# A nanobody against hypoxia-inducible factor-proline dioxygenase

The starting design was a 124-residue nanobody that sat across a helix and the neighbouring strands and loops of its target, hypoxia-inducible factor-proline dioxygenase from Catarrhini. Nothing was measured at the bench: structures and binding outcomes alike were computed.

Target sequence: MVACYPGNGTGYVRHVDNPNGDGRCVTCIYYLNKDWDAKVSGGILRIFPEGKAQFADIEPKFDRLLFFWSDRRNPHEVQPAYATRYAITVWYFDADERARAKVKYLTGEKGVRVELNKPSDSVGKDVF

Starting nanobody: QVQLQESGGGLVQPGGSLRLSCAASGFTFSYSEMSWVRQAPGEGREWVSDIGPITLRTFYADSVKGRFTIARDNVKNTLYLLMDSLKSDDTAVYYCARVPFDAETNEFHFFAHWGQGTQVTVSS

Numbering runs sequentially along each chain, with no antibody scheme. On the target's helix, Arg98 and Lys102 formed salt bridges with the binder's Glu33, and Lys102 formed another with the binder's Asp50. The binder's CDR3 laid Phe110 and Phe111 along that helix, while Phe101, Asn106 and Phe108 reached the strands and loops. Each design was built on the best so far, the incumbent, and compared with it.

## The CDR3 face

The first design, p.Glu104Asp + p.Phe108Asp, was a step backward from the start in predicted binding. The binder's Glu104 had no steady partner, but Phe108 had nestled among target Asp22, Arg24, Phe93 and Arg98. No reliable pose emerged. Trading that ring for an acid near Asp22 was a plausible cause, though the two changes were not separated.

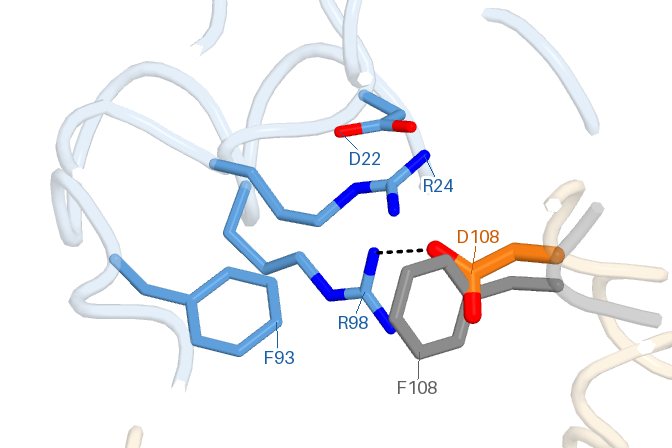
The p.Phe108Asp change, with the old side chain gray, the new one orange, and target Asp22, Arg24, Phe93 and Arg98 blue. Only one of the repeated predictions is pictured each time, with dashes for its possible hydrogen bonds; the discussion ignores those that don't recur across predictions.

With p.Asn106Gln + p.Phe111Leu, the modelled interface was likely worse than the incumbent's. The binder's Asn106 had hydrogen-bonded to target Arg24 and the backbone of Val16 and Asp17, while Phe111 had rested on target Lys102, Tyr105 and Leu106. The new pose was uncertain; either the longer amide or the smaller hydrophobe could have spoiled the fit.

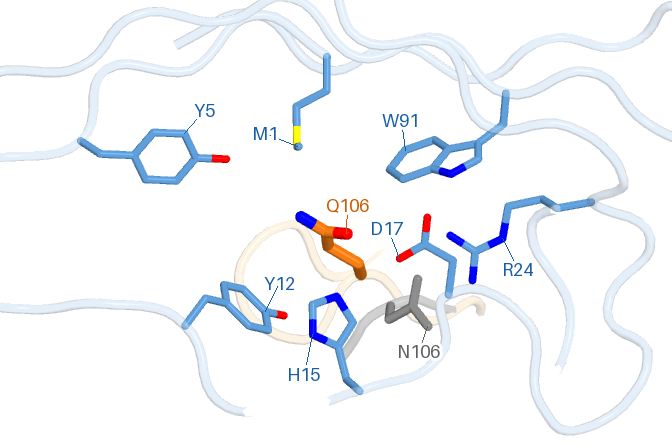
The p.Asn106Gln change near target Asp17, Arg24 and Trp91.

For p.Phe108Thr, the prediction was greatly weakened binding. The binder could not be placed with confidence. Threonine was presumably too short to fill the space the ring had occupied between target Phe93 and the two arginines.

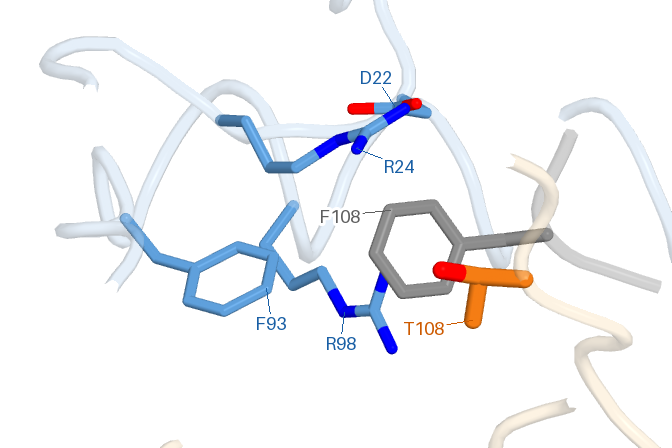
The p.Phe108Thr change among target Asp22, Arg24, Phe93 and Arg98.

The binder with p.Phe108Trp was predicted to underperform the incumbent. It too lacked a dependable pose. Since tryptophan is also aromatic, the site appeared to select for phenylalanine's size and shape.

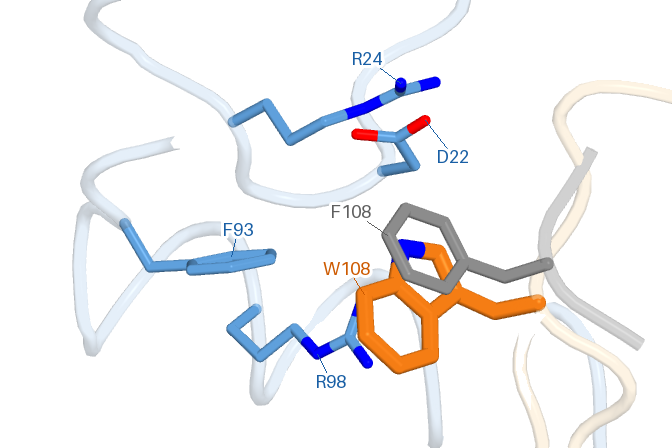
The p.Phe108Trp change among target Asp22, Arg24, Phe93 and Arg98.

## CDR1 and the base of CDR3

According to the model, p.Gly26Arg probably did not alter affinity. The pose shifted, but neither residue at this CDR1 position held a steady contact with the target, and glycine stayed.

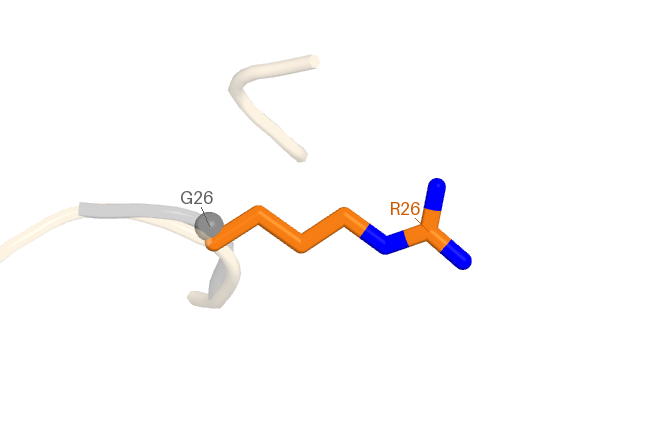
The p.Gly26Arg change, with the old binder laid onto the new pose and no target residue close enough to draw.

In predicted binding, p.Glu104Tyr + p.Phe111Arg was a large step backward. No trustworthy pose remained to inspect. A reasonable suspicion was that Arg111 put positive charge beside target Lys102 while giving up the ring's contacts with Tyr105 and Leu106, but this pair alone could not establish that.

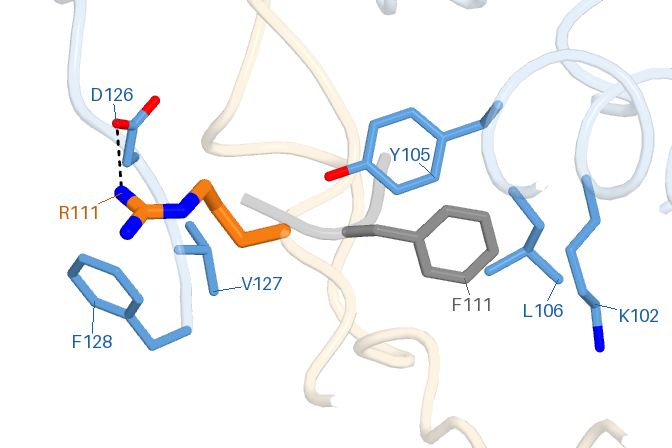
The p.Phe111Arg change near target Lys102, Tyr105 and Leu106.

## CDR2 and its neighbours

With p.Arg57Gln, the modelled interface was likely better than the incumbent's. The binder's Arg57 had only grazed target Phe93; glutamine lay against Tyr92 and Phe93 and hydrogen-bonded to the latter's backbone. The pose shifted, bringing binder Ile54, Thr55 and Phe59 onto target Val90, Tyr92 and Phe93, respectively, while framework Val37 and Arg45 left target Leu106. The shorter, neutral amide seemed to let CDR2 settle along the strand. This design became the incumbent.

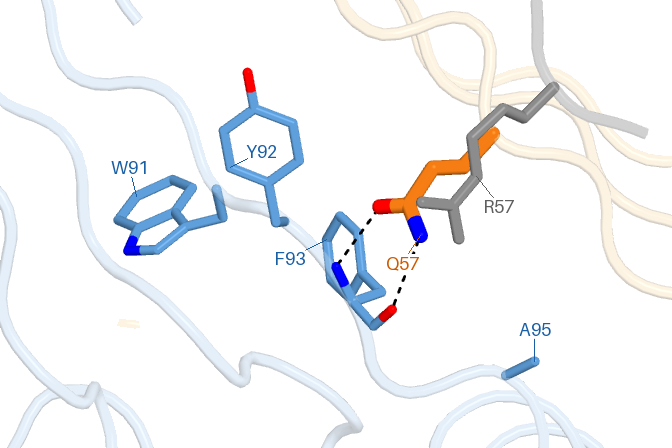
The p.Arg57Gln change beside target Trp91, Tyr92, Phe93 and Ala95.

For p.Ser35Asp + p.Gly52Met, the prediction was improved binding. In CDR1, Asp35 turned a marginal contact with target Lys102 into a salt bridge. In CDR2, Met52 reached target Phe93 and Arg98, where glycine had offered nothing. The binder's Asp50 also gained a salt bridge to Arg98, though it lost its packing against Lys102. Charge pairing, space filling or both may have helped, and both changes were carried forward.

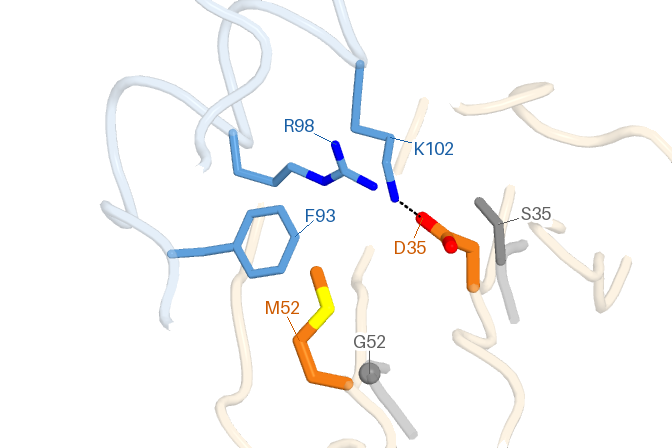
The p.Ser35Asp + p.Gly52Met changes with target Phe93, Arg98 and Lys102.

## Facing the target's helix

The binder with p.Val99Trp + p.Asp102Thr was predicted to fall far short of the incumbent. In CDR3, Val99 had brushed target Arg98 and Lys102, and Asp102 had brushed target Lys125. Tryptophan may have crowded the nearby salt bridges, but with two changes and no secure pose, that remained a guess.

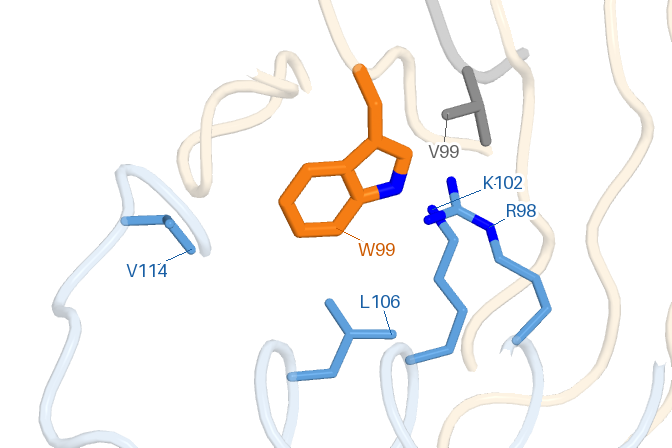
The p.Val99Trp change near target Arg98, Lys102 and Leu106.

According to the model, p.Met52Trp probably lowered affinity. Tryptophan still touched target Phe93 and Arg98, and binder Asp35 gained packing against target Lys102. However, the binder's Asp50 lost its bridge to Arg98, and Ile54 and Thr55 came off the strand. The rigid ring apparently displaced neighbours that flexible methionine had accommodated.

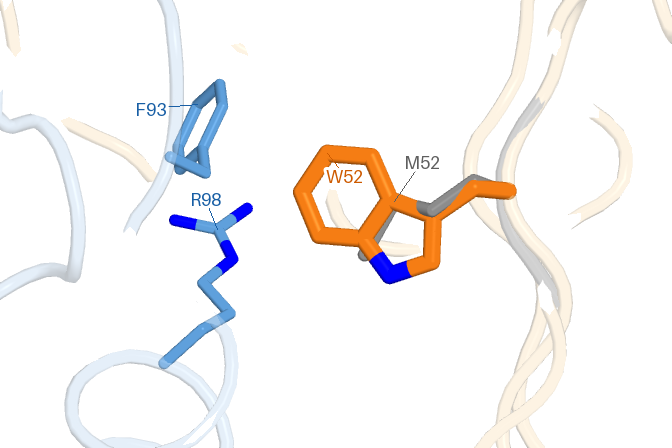
The p.Met52Trp change with target Phe93 and Arg98, the old binder laid onto the new pose.

In predicted binding, p.Phe110Glu was neither a gain nor a loss. The ring had lain against target Arg98, Ala101, Lys102 and Tyr105. Glutamate kept contact with the last two and formed salt bridges with Arg98 and Lys102, while its backbone hydrogen-bonded to Tyr105. Charge pairing seemed to offset lost packing, and the incumbent kept Phe110.

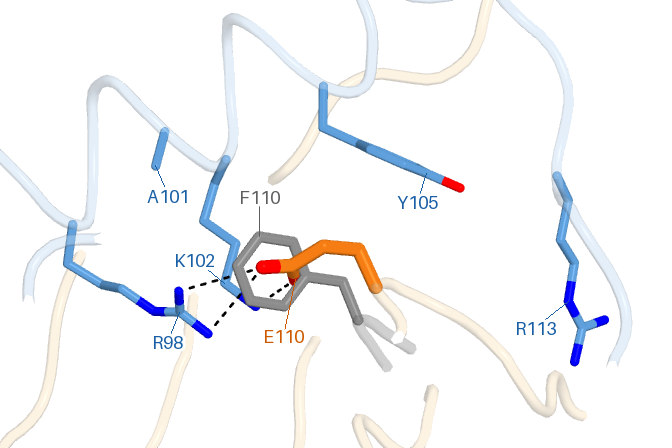
The p.Phe110Glu change against target Arg98, Ala101, Lys102 and Tyr105.

## Along the CDR3 loop

With p.Glu104Tyr alone, the modelled interface was likely equal to the incumbent's. The binder's Glu104 by now leaned on target Lys125, and tyrosine gave up that contact at no evident cost. This pointed to Arg111 as the trouble in the earlier pair, although the background differed.

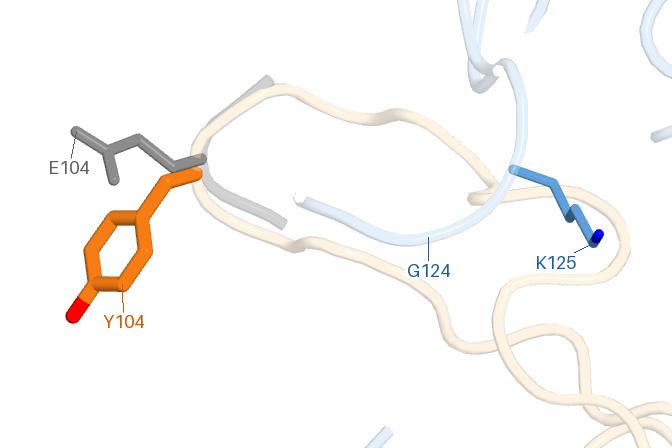
The p.Glu104Tyr change near target Gly124 and Lys125.

For p.Asp102Asn, the prediction was essentially unchanged binding. A faint contact with target Lys125 disappeared, the pose shifted, and binder Phe108 lost a contact with target Trp91. The acid appeared dispensable, but the incumbent stood.

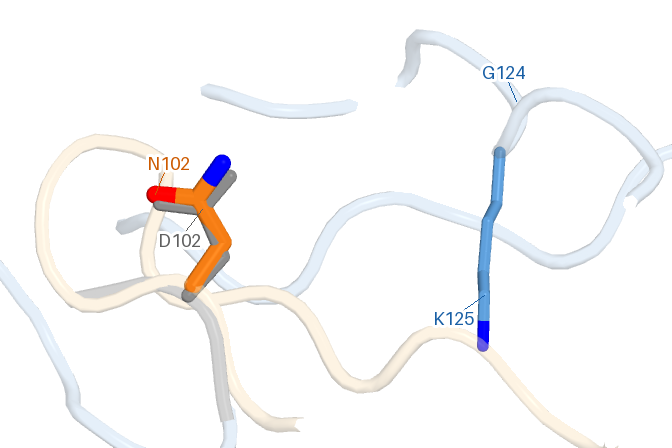
The p.Asp102Asn change near target Gly124 and Lys125.

The binder with p.Val99Thr was predicted to outbind the incumbent. Valine had merely skimmed target Arg98 and Lys102, whereas threonine hydrogen-bonded to Lys102. As the pose adjusted, framework Trp114 regained contact with target Leu106, and binder Phe108 left target Trp91. A hydroxyl in place of a methyl plausibly suited this charged spot without adding bulk. The change was kept.

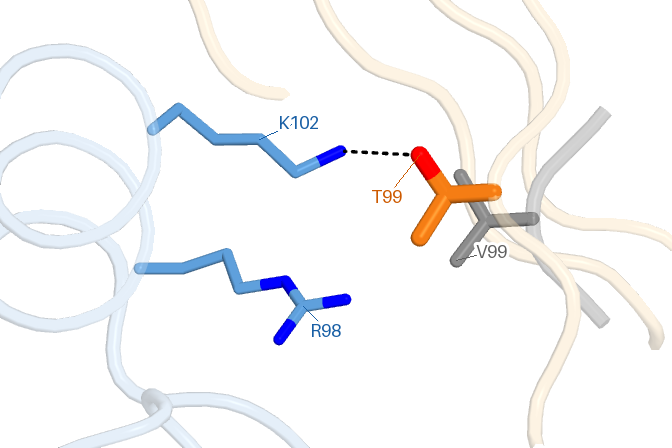
The p.Val99Thr change beside target Arg98 and Lys102.

According to the model, p.Glu107Lys probably left affinity where it was. The binder's Glu107 had scarcely reached target Asn117, and lysine found no steady partner in the shifted pose. The charge reversal was not retained.

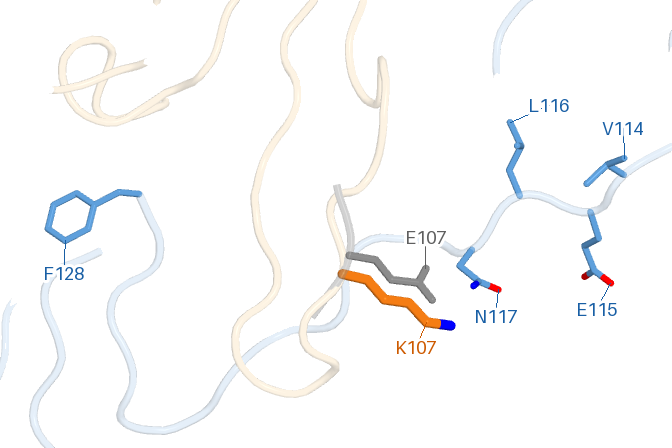
The p.Glu107Lys change near target Glu115, Leu116 and Asn117.

In predicted binding, p.Asn106Thr + p.Phe111Ser was a large step backward. The binder's Thr106 kept a backbone hydrogen bond to target Arg24 and touched Trp91, but lost the side-chain bonds to Val16, Asp17 and Arg24. Ser111 gave up the helix contacts and only grazed target Glu115 and Lys118. The pose moved, and binder Ile54 left target Val90. Either shortened side chain could have been responsible.

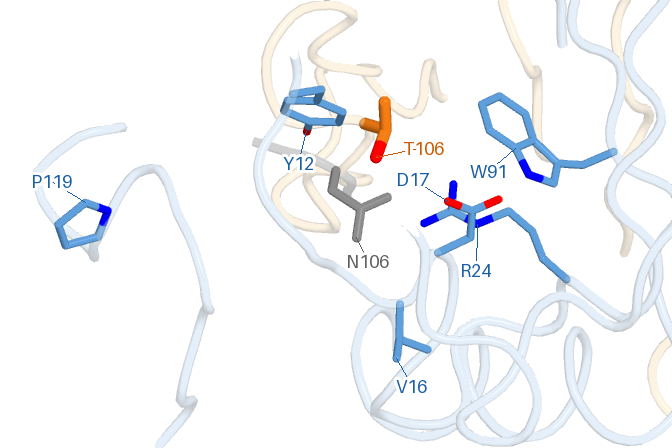
The p.Asn106Thr change among target Val16, Asp17, Arg24 and Trp91.

With p.Glu107His, the modelled interface was likely on a par with the incumbent's. Again the pose shifted and the slight contact with target Asn117 vanished, suggesting that this side chain contributed little. Glu107 stayed.

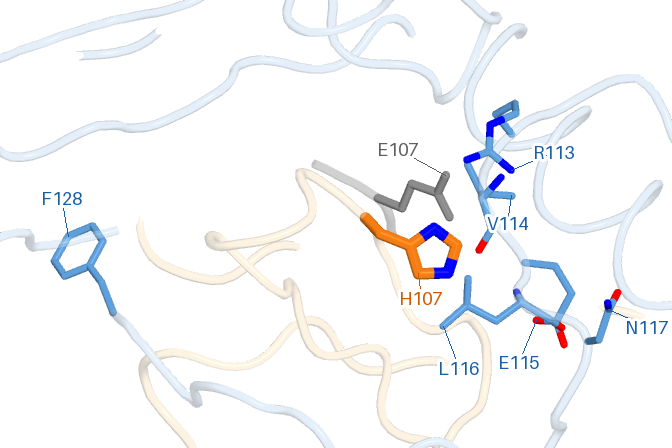
The p.Glu107His change near target Glu115, Leu116 and Asn117.

## The whole interface

The best design was p.Ser35Asp + p.Gly52Met + p.Arg57Gln + p.Val99Thr. It was predicted to bind far better than the start, with a confidently modelled interface.

Final nanobody: QVQLQESGGGLVQPGGSLRLSCAASGFTFSYSEMDWVRQAPGEGREWVSDIMPITLQTFYADSVKGRFTIARDNVKNTLYLLMDSLKSDDTAVYYCARTPFDAETNEFHFFAHWGQGTQVTVSS

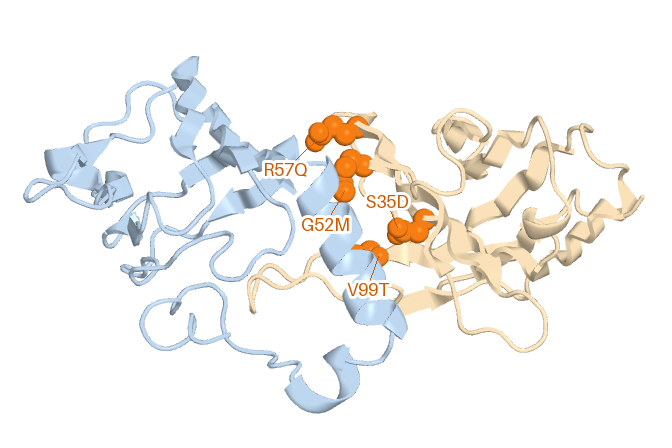
The final complex, with the target pale blue, the binder pale orange, and side chains that differ from the start as orange spheres.

The predictions favored surrounding the target's Arg98 and Lys102 with acids at binder positions 33, 35 and 50 and a small hydroxyl at 99. Near target Tyr92 and Phe93, they favored a neutral amide at 57 and a flexible hydrophobe at 52, although the gain with Met52 was never separated from Asp35. In CDR3, they favored phenylalanine at 108 and, on the evidence of paired changes, asparagine at 106 and phenylalanine at 111.

Binder position 110 accepted either a ring or an acid, while 26, 102, 104 and 107 tolerated the single changes tried. The predictions argued against resizing Phe108 or placing tryptophan at 52 and, less certainly, against bulk at 99, disturbing the hydrogen bonds of Asn106, or taking the ring of Phe111 off the target's helix.